# Mutating an antibody against TonB

The target is the energy transducer TonB from Sphingomonadaceae, possibly a single domain of it. TonB proteins power transport across the bacterial outer membrane.

Target sequence: PPGIVQGGDIGAQMVAGKPPRYPIESRRKREQGTVVLALTLGLDGAVESLSIARSSGFARLDDAARDAVRGWRWRPMVRDGQPVRVRGVVEIPFVLRSDAA

Starting antibody Fv: VH: EVQLVESGGGLVQPGGSLRLSCAASGFILSYYEMHWVRQAPGKGLEWVASIDLYNGNTYYADSVKGRFTISADTSKNTAYLQMNSLRAEDTAVYYCARSNWFSRRGGFQYWGQGTLVTVSS VL: DIQMTQSPSSLSASVGDRVTITCRASQSISSYLAWYQQKPGKAPKLLIYSASSLQSGVPSRFSGSRSGTDFTLTISSLQPEDFATYYCQQRRDYRYTFGQGTKVEIK

The two are predicted to dock like this:
Amino acid sequence: PPGIVQGGDIGAQMVAGKPPRYPIESRRKREQGTVVLALTLGLDGAVESLSIARSSGFARLDDAARDAVRGWRWRPMVRDGQPVRVRGVVEIPFVLRSDAA
Amino acid sequence: EVQLVESGGGLVQPGGSLRLSCAASGFILSYYEMHWVRQAPGKGLEWVASIDLYNGNTYYADSVKGRFTISADTSKNTAYLQMNSLRAEDTAVYYCARSNWFSRRGGFQYWGQGTLVTVSS
Amino acid sequence: DIQMTQSPSSLSASVGDRVTITCRASQSISSYLAWYQQKPGKAPKLLIYSASSLQSGVPSRFSGSRSGTDFTLTISSLQPEDFATYYCQQRRDYRYTFGQGTKVEIK
């Protein structure tokens, strides 16, 4: 039977997904931070579970990250010829950038 | 389902100009970073330019800065590399590639097939 | 600029051999390093990201490790499809420097 593989930082393996929108109020208040999300990918690469492993310090940023990542997709991971469930993390930075130069 | 298709390569004289296109399908271009990487015949990979379409920042290798411009047209889901003042050493296969904007630890996950640029008299 | 020095530049090996390729960064890049495989006439393929994380779909015989500024790609038991050129790439800064490449040839 398929088991759960510990995938570590699996953000780079994401194949499709809309980035979180930077919340308007967070931009106005200049709120920044990184949200660390813990997630489990099912055999088809869809998100089965999702939780906040480390808050950015701002609920609006945390919620934006969670909302976006829930819809993200990964390619199914295969170990020894069998698809496996994957437990991993995704880091989502919310950093206000200077205007492009 | 994600595809990147480069076009616009060809033969050009030194000092000339050429614009490469990277047509993207299967994803919305403005959500990612796009890159140009070149490989001269028989040589290794050389990063050329990048655009972070989430925030609009652009970056260039010293060897092309001032001569090449990376850009994108989100309405056409296409990235571009404008190459001016071409030199013989710019002869290479040019690949476009995509990476996720949010992960500095990630790599270039998707690549196009490449388009050949030859700069010769 | 961050320079990435790969060694060896080429090696010959037999199917089943353990192969080790190294890449040294001229300064600290933390774990912001990727490994790519390229076969003749093809675009590169991502193998390893974040120094040691295996890209989806890549066989488990590939692994990556880091010791300070030294990075290693290991193929535990070389297969016929693994004869290719391998590149490291740093991603610590926005200047995405590649190593010079290591060609793995059949002995």
């Amino acid at each position: 039977p398929p088991g759960i593989v510990q995938g570590g930082d699996i953000g780079a393996q994401m194949v499709a997904g809309k980035p979180p929108r930077y919340p308007i109020e967070s931009r106005r208040k200049r709120e920044q931070g990184t949200v660390v999300l813990a997630l489990t990918l099912g055999l088809d690469g869809a998100v089965e579970s999702l939780s906040i492993a480390r808050s950015s310090g701002f609920a609006r940023l945390d919620d934006a990250a969670r909302d976006a990542v829930r819809g993200w997709r990964w390619r199914p991971m295969v170990r020894d010829g069998q698809p496996v469930r994957v437990r991993g993390v995704v880091e989502i930075p919310f950093v206000l950038r200077s205007d492009a130069a | 389902e994600v595809q990147l298709v480069e076009s616009g390569g060809g033969l050009v004289q030194p000092g000339g100009s050429l614009r490469l296109s990277c047509a993207a399908s299967g994803f919305i271009l403005s959500y990612y970073e796009m890159h140009w990487v070149r490989q001269a015949p028989g040589k290794g990979l050389e990063w050329v330019a990048s655009i972070d379409l989430y925030n609009g920042n652009t970056y260039y290798a010293d060897s092309v800065k001032g001569r090449f411009t990376i850009s994108a047209d989100t309405s056409k889901n296409t990235a571009y590399l404008q190459m001016n003042s071409l030199r013989a050493e710019d002869t290479a296969v040019y690949y476009c590639a995509r990476s996720n904007w949010f992960s500095r630890r990630g790599g270039f996950q998707y690549w196009g097939q490449g388009t050949l640029v030859t700069v010769s008299s | 600029d961050i320079q990435m020095t790969q060694s060896p530049s080429s090696l010959s090996a037999s199917v089943g051999d353990r192969v080790t390729i190294t890449c040294r960064a001229s300064q600290s890049i933390s774990s912001y390093l990727a490994w790519y495989q390229q076969k003749p006439g093809k675009a590169p393929k991502l193998l390893i990201y974040s120094a040691s994380s295996l890209q989806s779909g890549v066989p488990s015989r590939f692994s990556g490790s880091r010791s300070g500024t030294d990075f290693t790609l290991t193929i535990s038991s070389l297969q016929p499809e693994d004869f290719a050129t391998y590149y490291c790439q740093q991603r610590r800064d926005y200047r995405y420097t590649f190593g010079q490449g290591t060609k793995v040839e059949i002995k």

The site includes a short helix (Gly11 to Gln13), the following loop through Pro19 and Pro20, Trp72, and a strand around Pro93. Antibody residues are labelled heavy or light and numbered sequentially along each chain; unlabelled residues belong to the target.

Every structure and outcome here is computed, and none rests on a binding measurement. Each variant is built on and compared with the template, the best design so far.

## Heavy asparagine 55 to glutamine

Heavy Asn55, in CDR-H2, only grazes Arg97. What does lengthening it to glutamine do?

Predicted affinity increases, and this variant becomes the template. The pose shifts: heavy Gln55 packs against Tyr22 and hydrogen-bonds to the backbone of Pro93 and Val95, while its own backbone bonds to Arg27. Heavy Asn57 gains backbone partners too. The extra methylene probably brings the amide within reach of the strand.

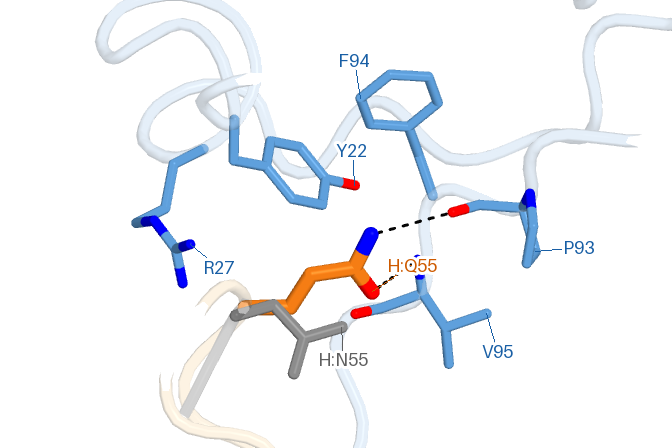
Heavy asparagine 55 to glutamine near Tyr22, Arg27 and Pro93 to Val95, with the old binder laid onto the new pose (old side chain gray, new orange, target blue). Only one of the repeated predictions is pictured each time, with dashes for its possible hydrogen bonds; some don't hold up in repeat predictions, and the text doesn't count them.

## Heavy glutamate 33 to alanine and tyrosine 54 to serine

Heavy Glu33 has no steady contact, and heavy Tyr54 rests on Pro19. What if they shrink to alanine and serine?

Predicted affinity increases greatly, and both mutations join the template. Heavy Ser54 still meets Pro19, heavy Ala33 makes no lasting contact, and heavy Asn100 regains a bond to the Gly11 backbone. Less crowding or the removal of a charge could be responsible; this variant cannot separate them.

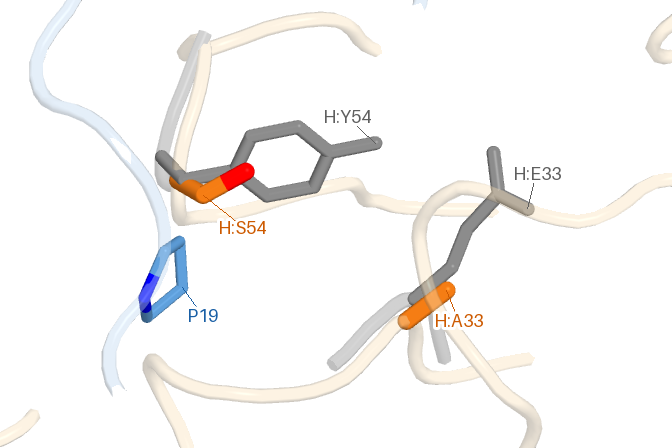
Heavy tyrosine 54 to serine and glutamate 33 to alanine, with Pro19.

## Heavy serine 30 to leucine, asparagine 57 to glutamate and phenylalanine 102 to tyrosine

Heavy Ser30 brushes Pro19, heavy Asn57 bonds to the Val95 backbone, and heavy Phe102 sits among Gly11, Met14, Trp72, Val90, Ile92 and Pro93. How do leucine, glutamate and tyrosine fare in their places?

By the model, this variant is far less likely to bind. No reliable pose emerges, so new contacts are unknown. A hydroxyl may suit the greasy pocket poorly, and glutamate cannot donate hydrogen bonds as asparagine does, but no single mutation can be blamed.

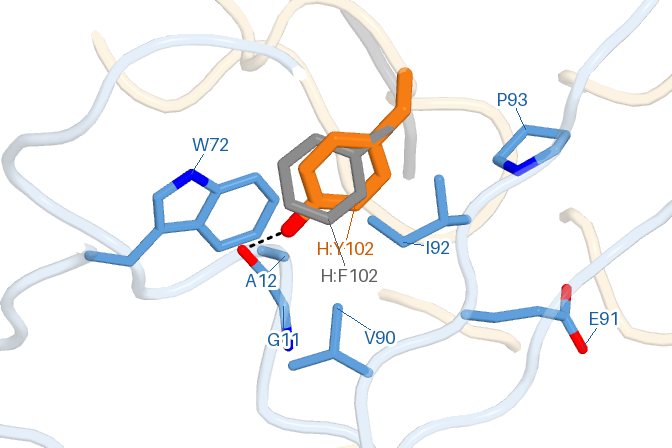
Heavy phenylalanine 102 to tyrosine, with Gly11, Ala12, Trp72 and Val90 to Pro93.

## Heavy serine 54 to phenylalanine

Heavy Ser54 touches Pro19. What happens with a phenylalanine ring there?

The mutation is expected to hurt. The ring covers Pro19 through Tyr22, but heavy Gln55 loses its packing on Tyr22. Bulk here seems to displace a useful neighbor, so broader contact need not mean a better fit.

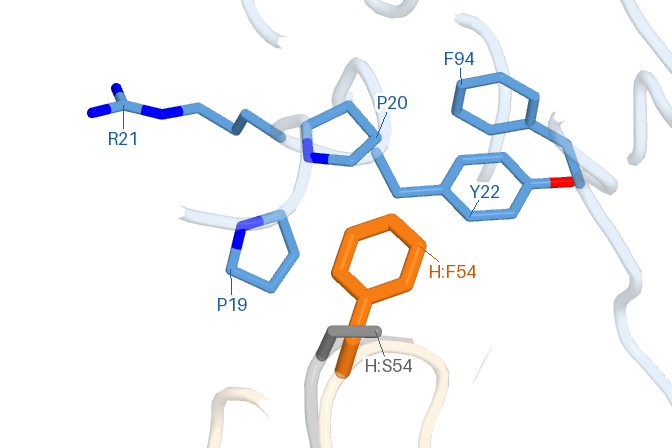
Heavy serine 54 to phenylalanine, with Pro19 to Tyr22 and Phe94.

## Heavy aspartate 52 to serine and serine 54 to tyrosine, light tyrosine 94 to phenylalanine

Heavy Asp52 has no steady partner, heavy Ser54 meets Pro19, and light Tyr94 skims Pro93 and Val95. What comes of serine, tyrosine and phenylalanine, respectively?

Predicted affinity decreases. Heavy Tyr54 packs on Pro19 and Pro20, light Phe94 on Val95, and heavy Ser52 stays out of contact. Heavy Gln55 loses its bonds to Pro93 and Val95, which again suggests interference from a neighboring ring, though the other mutations may contribute.

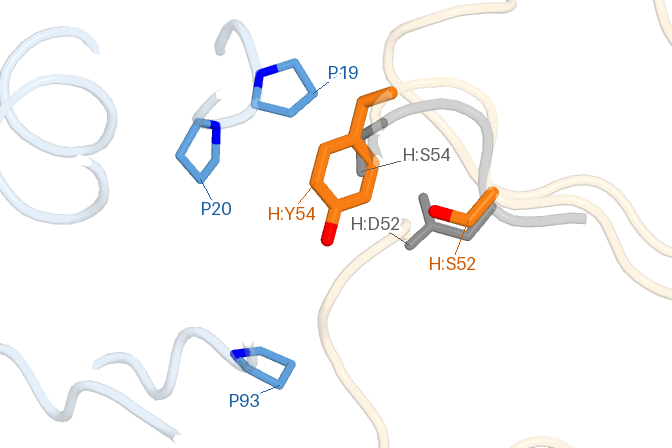
Heavy serine 54 to tyrosine and aspartate 52 to serine, with Pro19, Pro20 and Pro93.

## Heavy glutamine 55 to phenylalanine, threonine 58 to histidine and glycine 106 to leucine

Heavy Gln55 bonds to the backbone of Pro93 and Val95, while heavy Thr58 and heavy Gly106 lightly touch Asp99 and Ala12, respectively. What if they become phenylalanine, histidine and leucine?

The trio is predicted to impair binding. Heavy Phe55 packs on Pro20, Tyr22 and Phe94, heavy His58 bonds along Arg97 to Asp99, and heavy Leu106 meets Ala12. These gains may not repay the lost glutamine bonds, which a phenyl ring cannot make.

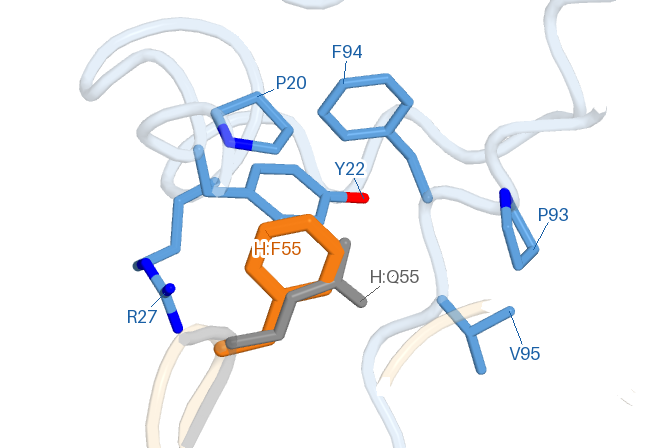
Heavy glutamine 55 to phenylalanine, with Pro20, Tyr22, Arg27 and Pro93 to Val95.

## Heavy tyrosine 32 to tryptophan, asparagine 100 to methionine and phenylalanine 102 to tryptophan

Heavy Tyr32 grazes Val15, heavy Asn100 bonds to the Gly11 backbone, and heavy Phe102 fills the pocket by Trp72. How does the site take tryptophan, methionine and tryptophan?

Predicted affinity falls. Heavy Trp32 makes only glancing contact, and heavy Met100 trades the hydrogen bond for packing on Ala12 and Met14. Heavy Trp102 reaches less of the pocket, and heavy Trp101 leaves Trp72, so the larger ring may fit awkwardly.

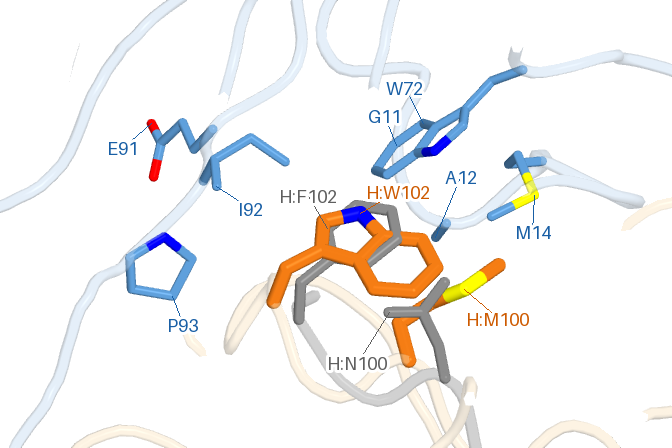
Heavy phenylalanine 102 to tryptophan and asparagine 100 to methionine, with Gly11, Ala12, Met14, Trp72 and Glu91 to Pro93.

## Heavy tyrosine 32 and glycine 106 to arginine

Heavy Tyr32 lies at the edge of Val15, and heavy Gly106 at the edge of Ala12. What does arginine at both positions do?

The pair is expected to hurt badly. Heavy Arg32 finds no steady partner, and heavy Arg106 just reaches Gln13. Other residues lose contacts with Gly11, Met14 and Tyr22, so the long, charged side chains may unsettle the loops.

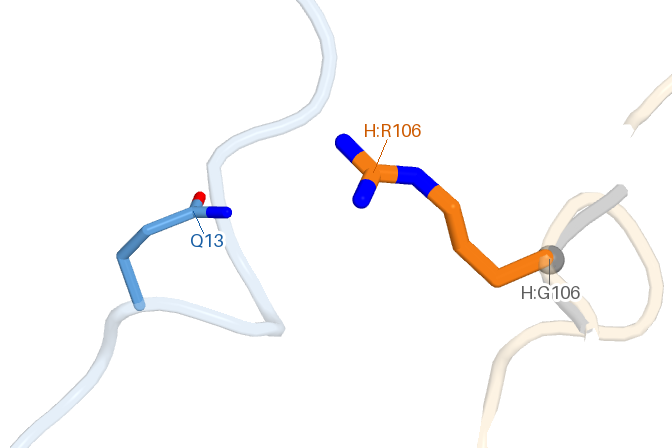
Heavy glycine 106 to arginine near Gln13, with the old binder laid onto the new pose.

## Heavy phenylalanine 102 to asparagine and serine 103 to tryptophan

Heavy Phe102 occupies the hydrophobic pocket, and heavy Ser103 skims Gly11 and Ala12. What if asparagine and tryptophan replace them, moving the aromatic one place along?

The model rates binding as much less likely. Heavy Asn102 bonds to the Glu91 backbone and touches Pro93, while heavy Trp103 lies on Pro93 and Val95. Neither packs on Met14 or Trp72, and vacating that pocket is the likely cost.

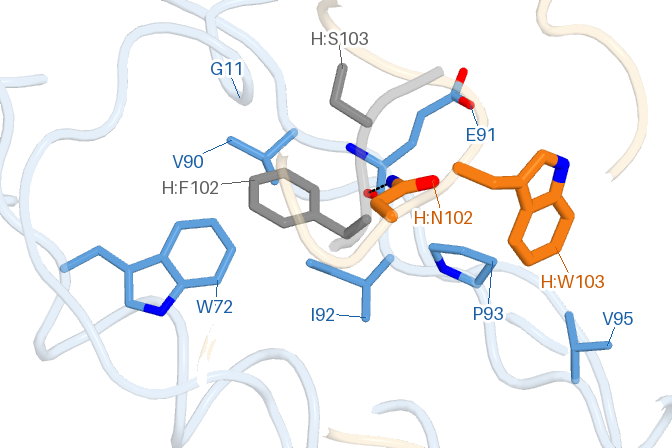
Heavy phenylalanine 102 to asparagine and serine 103 to tryptophan, with Gly11, Trp72, Val90 to Pro93 and Val95.

## Heavy glycine 56 to serine, asparagine 57 to leucine and tryptophan 101 to phenylalanine

Heavy Gly56 brushes Arg27, heavy Asn57 bonds to the Val95 backbone, and heavy Trp101 spans Pro19, Pro20, Trp72 and Pro93. What follows from serine, leucine and phenylalanine?

Predicted affinity decreases sharply. Heavy Ser56 stays peripheral, heavy Leu57 packs on Val95, Leu96 and Ser98 without the hydrogen bond, and heavy Phe101 swaps Pro93 for Ile92. The missing amide and smaller ring are both plausible causes.

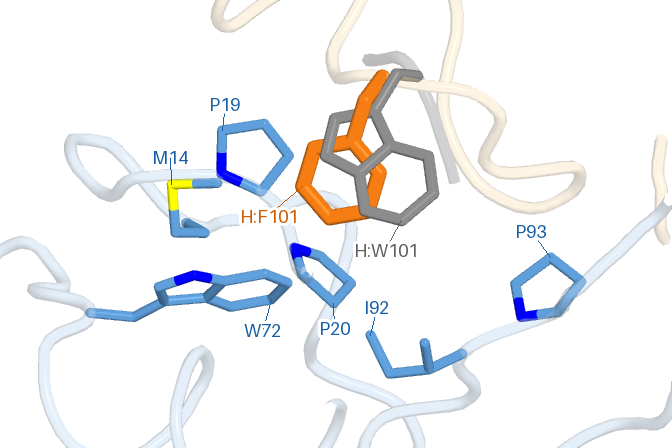
Heavy tryptophan 101 to phenylalanine, with Met14, Pro19, Pro20, Trp72, Ile92 and Pro93.

## Heavy tyrosine 31 to proline and serine 103 to isoleucine

Heavy Tyr31 lies along Gly17, Lys18 and Pro19, and heavy Ser103 is just within reach of Gly11 and Ala12. How do proline and isoleucine compare?

They are predicted to impair binding severely. Heavy Pro31 only grazes Gly17 and Pro19, and heavy Ile103 has no steady contact. Proline probably cannot cover the target loop as a flat aromatic ring does, and may also bend CDR-H1.

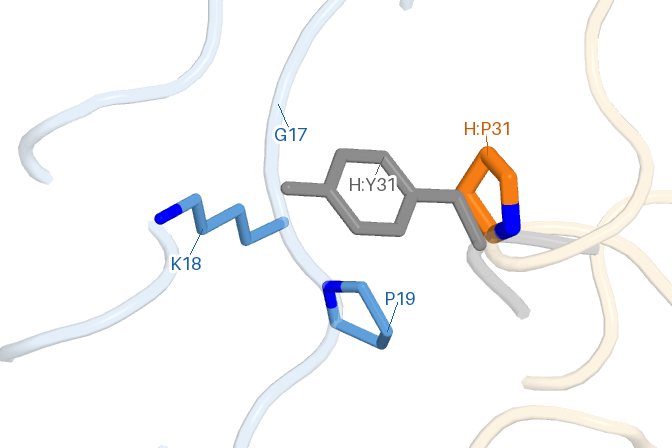
Heavy tyrosine 31 to proline, with Gly17, Lys18 and Pro19.

## Light tyrosine 49 to leucine

Light Tyr49, a framework residue, packs on Ala12 and hydrogen-bonds to Gln13. What happens when it becomes leucine?

Binding becomes less likely, by the model. Light Leu49 hardly reaches Ala12, and its side chain cannot bond to Gln13. New heavy-chain salt bridges to Glu91 do not compensate, suggesting that the helix favors tyrosine's reach and hydroxyl.

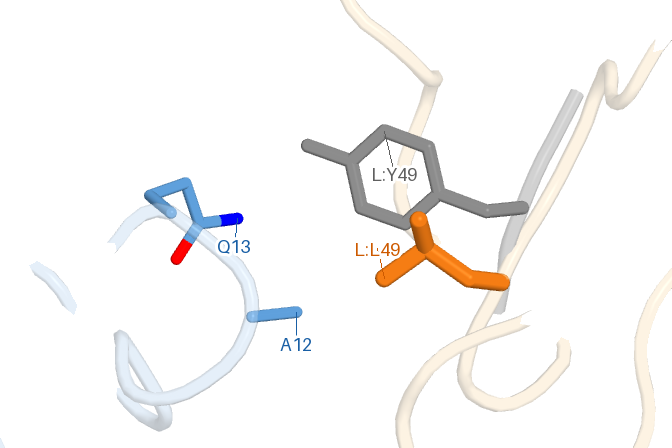
Light tyrosine 49 to leucine, with Ala12 and Gln13.

## Heavy tyrosine 32 to serine

Heavy Tyr32 makes only marginal contact with Val15. What is the effect of serine alone?

Predicted affinity drops steeply. Heavy Ser32 has no steady contact, and heavy Tyr31 loses Gly17. Direct contacts hardly explain so large an effect; the tyrosine may support the surrounding loops.

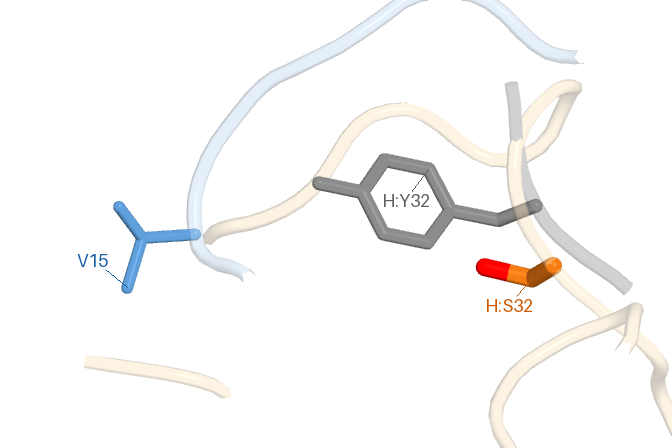
Heavy tyrosine 32 to serine, with Val15.

## Heavy tyrosine 31 to phenylalanine and glutamine 55 to glutamate

Heavy Tyr31 covers Gly17 to Pro19, and heavy Gln55 packs on Tyr22 and bonds to Arg27, Pro93 and Val95. How do the similarly shaped phenylalanine and glutamate perform?

Together they are expected to hurt greatly. Heavy Phe31 keeps Lys18 and Pro19 but loses Gly17. Heavy Glu55 forms a salt bridge with Arg27 and gives up its other contacts, probably because a carboxylate cannot donate hydrogen bonds to backbone carbonyls.

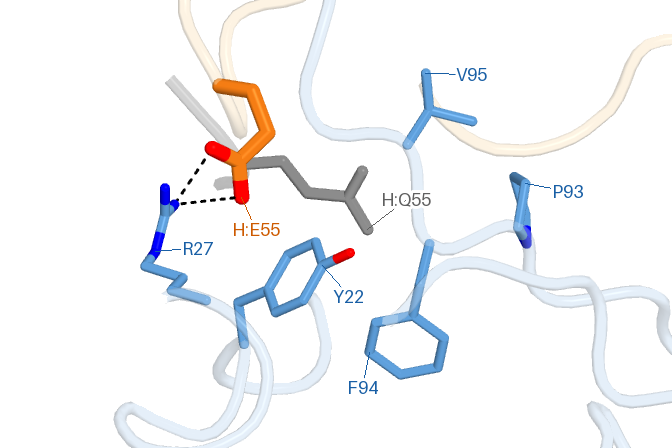
Heavy glutamine 55 to glutamate, with Tyr22, Arg27 and Pro93 to Val95.

## Heavy serine 54 to arginine and asparagine 57 to threonine

Heavy Ser54 sits against Pro19, and heavy Asn57 bonds to the Val95 backbone. What do arginine and threonine bring?

The result is a large decrease in predicted affinity. Heavy Arg54 packs on Pro19 and Pro20 and bonds to the Pro20 and Pro93 backbone, while heavy Gln55 loses Pro93. Heavy Thr57 touches Ser98 but drops the Val95 bond. The arginine may compete with its neighbor, and threonine may be too short.

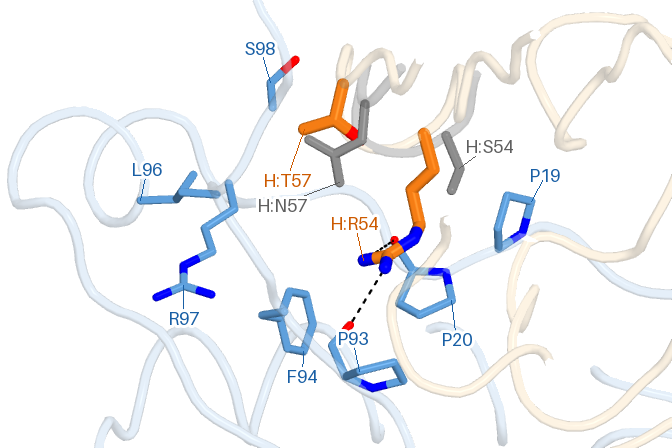
Heavy serine 54 to arginine and asparagine 57 to threonine, with Pro19, Pro20, Pro93, Phe94 and Leu96 to Ser98.

## Heavy aspartate 52 to asparagine and glycine 56 to serine, light serine 53 to threonine

Heavy Asp52 and light Ser53 have no steady contacts, and heavy Gly56 grazes Arg27. What if they become asparagine, threonine and serine, respectively?

The combination is predicted to improve binding, and all three mutations enter the template. Heavy Asn52 remains out of contact, heavy Ser56 brushes Arg27 and Ser98, and light Thr53 skims Gln13. Such faint contacts do not explain the gain, which may come from loop shape or charge.

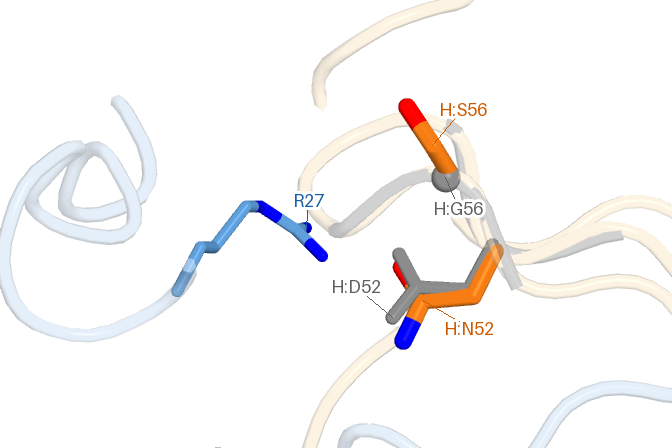
Heavy glycine 56 to serine and aspartate 52 to asparagine, with Arg27.

## The resulting antibody

This last template is the best design overall, with a confidently modelled interface and predicted binding far better than the start. It carries heavy Ala33, Asn52, Ser54, Gln55 and Ser56, plus light Thr53.

Final sequences: VH: EVQLVESGGGLVQPGGSLRLSCAASGFILSYYAMHWVRQAPGKGLEWVASINLSQSNTYYADSVKGRFTISADTSKNTAYLQMNSLRAEDTAVYYCARSNWFSRRGGFQYWGQGTLVTVSS VL: DIQMTQSPSSLSASVGDRVTITCRASQSISSYLAWYQQKPGKAPKLLIYSASTLQSGVPSRFSGSRSGTDFTLTISSLQPEDFATYYCQQRRDYRYTFGQGTKVEIK

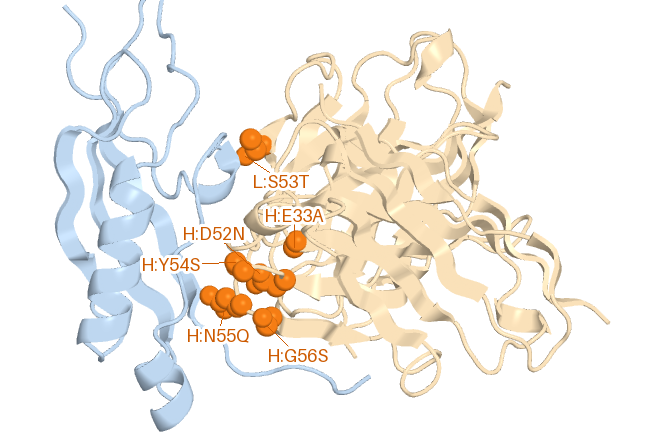
The final complex, with the target pale blue, the binder pale orange and side chains that differ from the start as orange spheres.

## What does TonB want from a binder?

The predictions favor an aromatic core: heavy Phe102 in the pocket by Met14, Trp72 and Ile92, heavy Trp101 across Pro19, Pro20 and Pro93, and heavy Tyr31 along Gly17 to Pro19. They also favor tyrosine at light 49, against the helix, and at heavy 32, despite its sparse contact.

Along the backbone from Pro93 to Arg97, they favor neutral amides, heavy Gln55 and heavy Asn57, with a small residue at heavy 54 to leave room. In the final model, heavy Thr58 to Tyr60 also engage the target's tail, heavy Lys65 and light Arg95 pair with Asp99, and heavy Arg105 pairs with Asp9, though no variant isolates these contacts.

The predictions argue against bulk at heavy 54, resizing the core aromatics, and trading hydrogen bonds to the target backbone for extra packing or a salt bridge. The evidence is firmest at heavy 32, 54 and 55 and light 49, where single mutations were tested.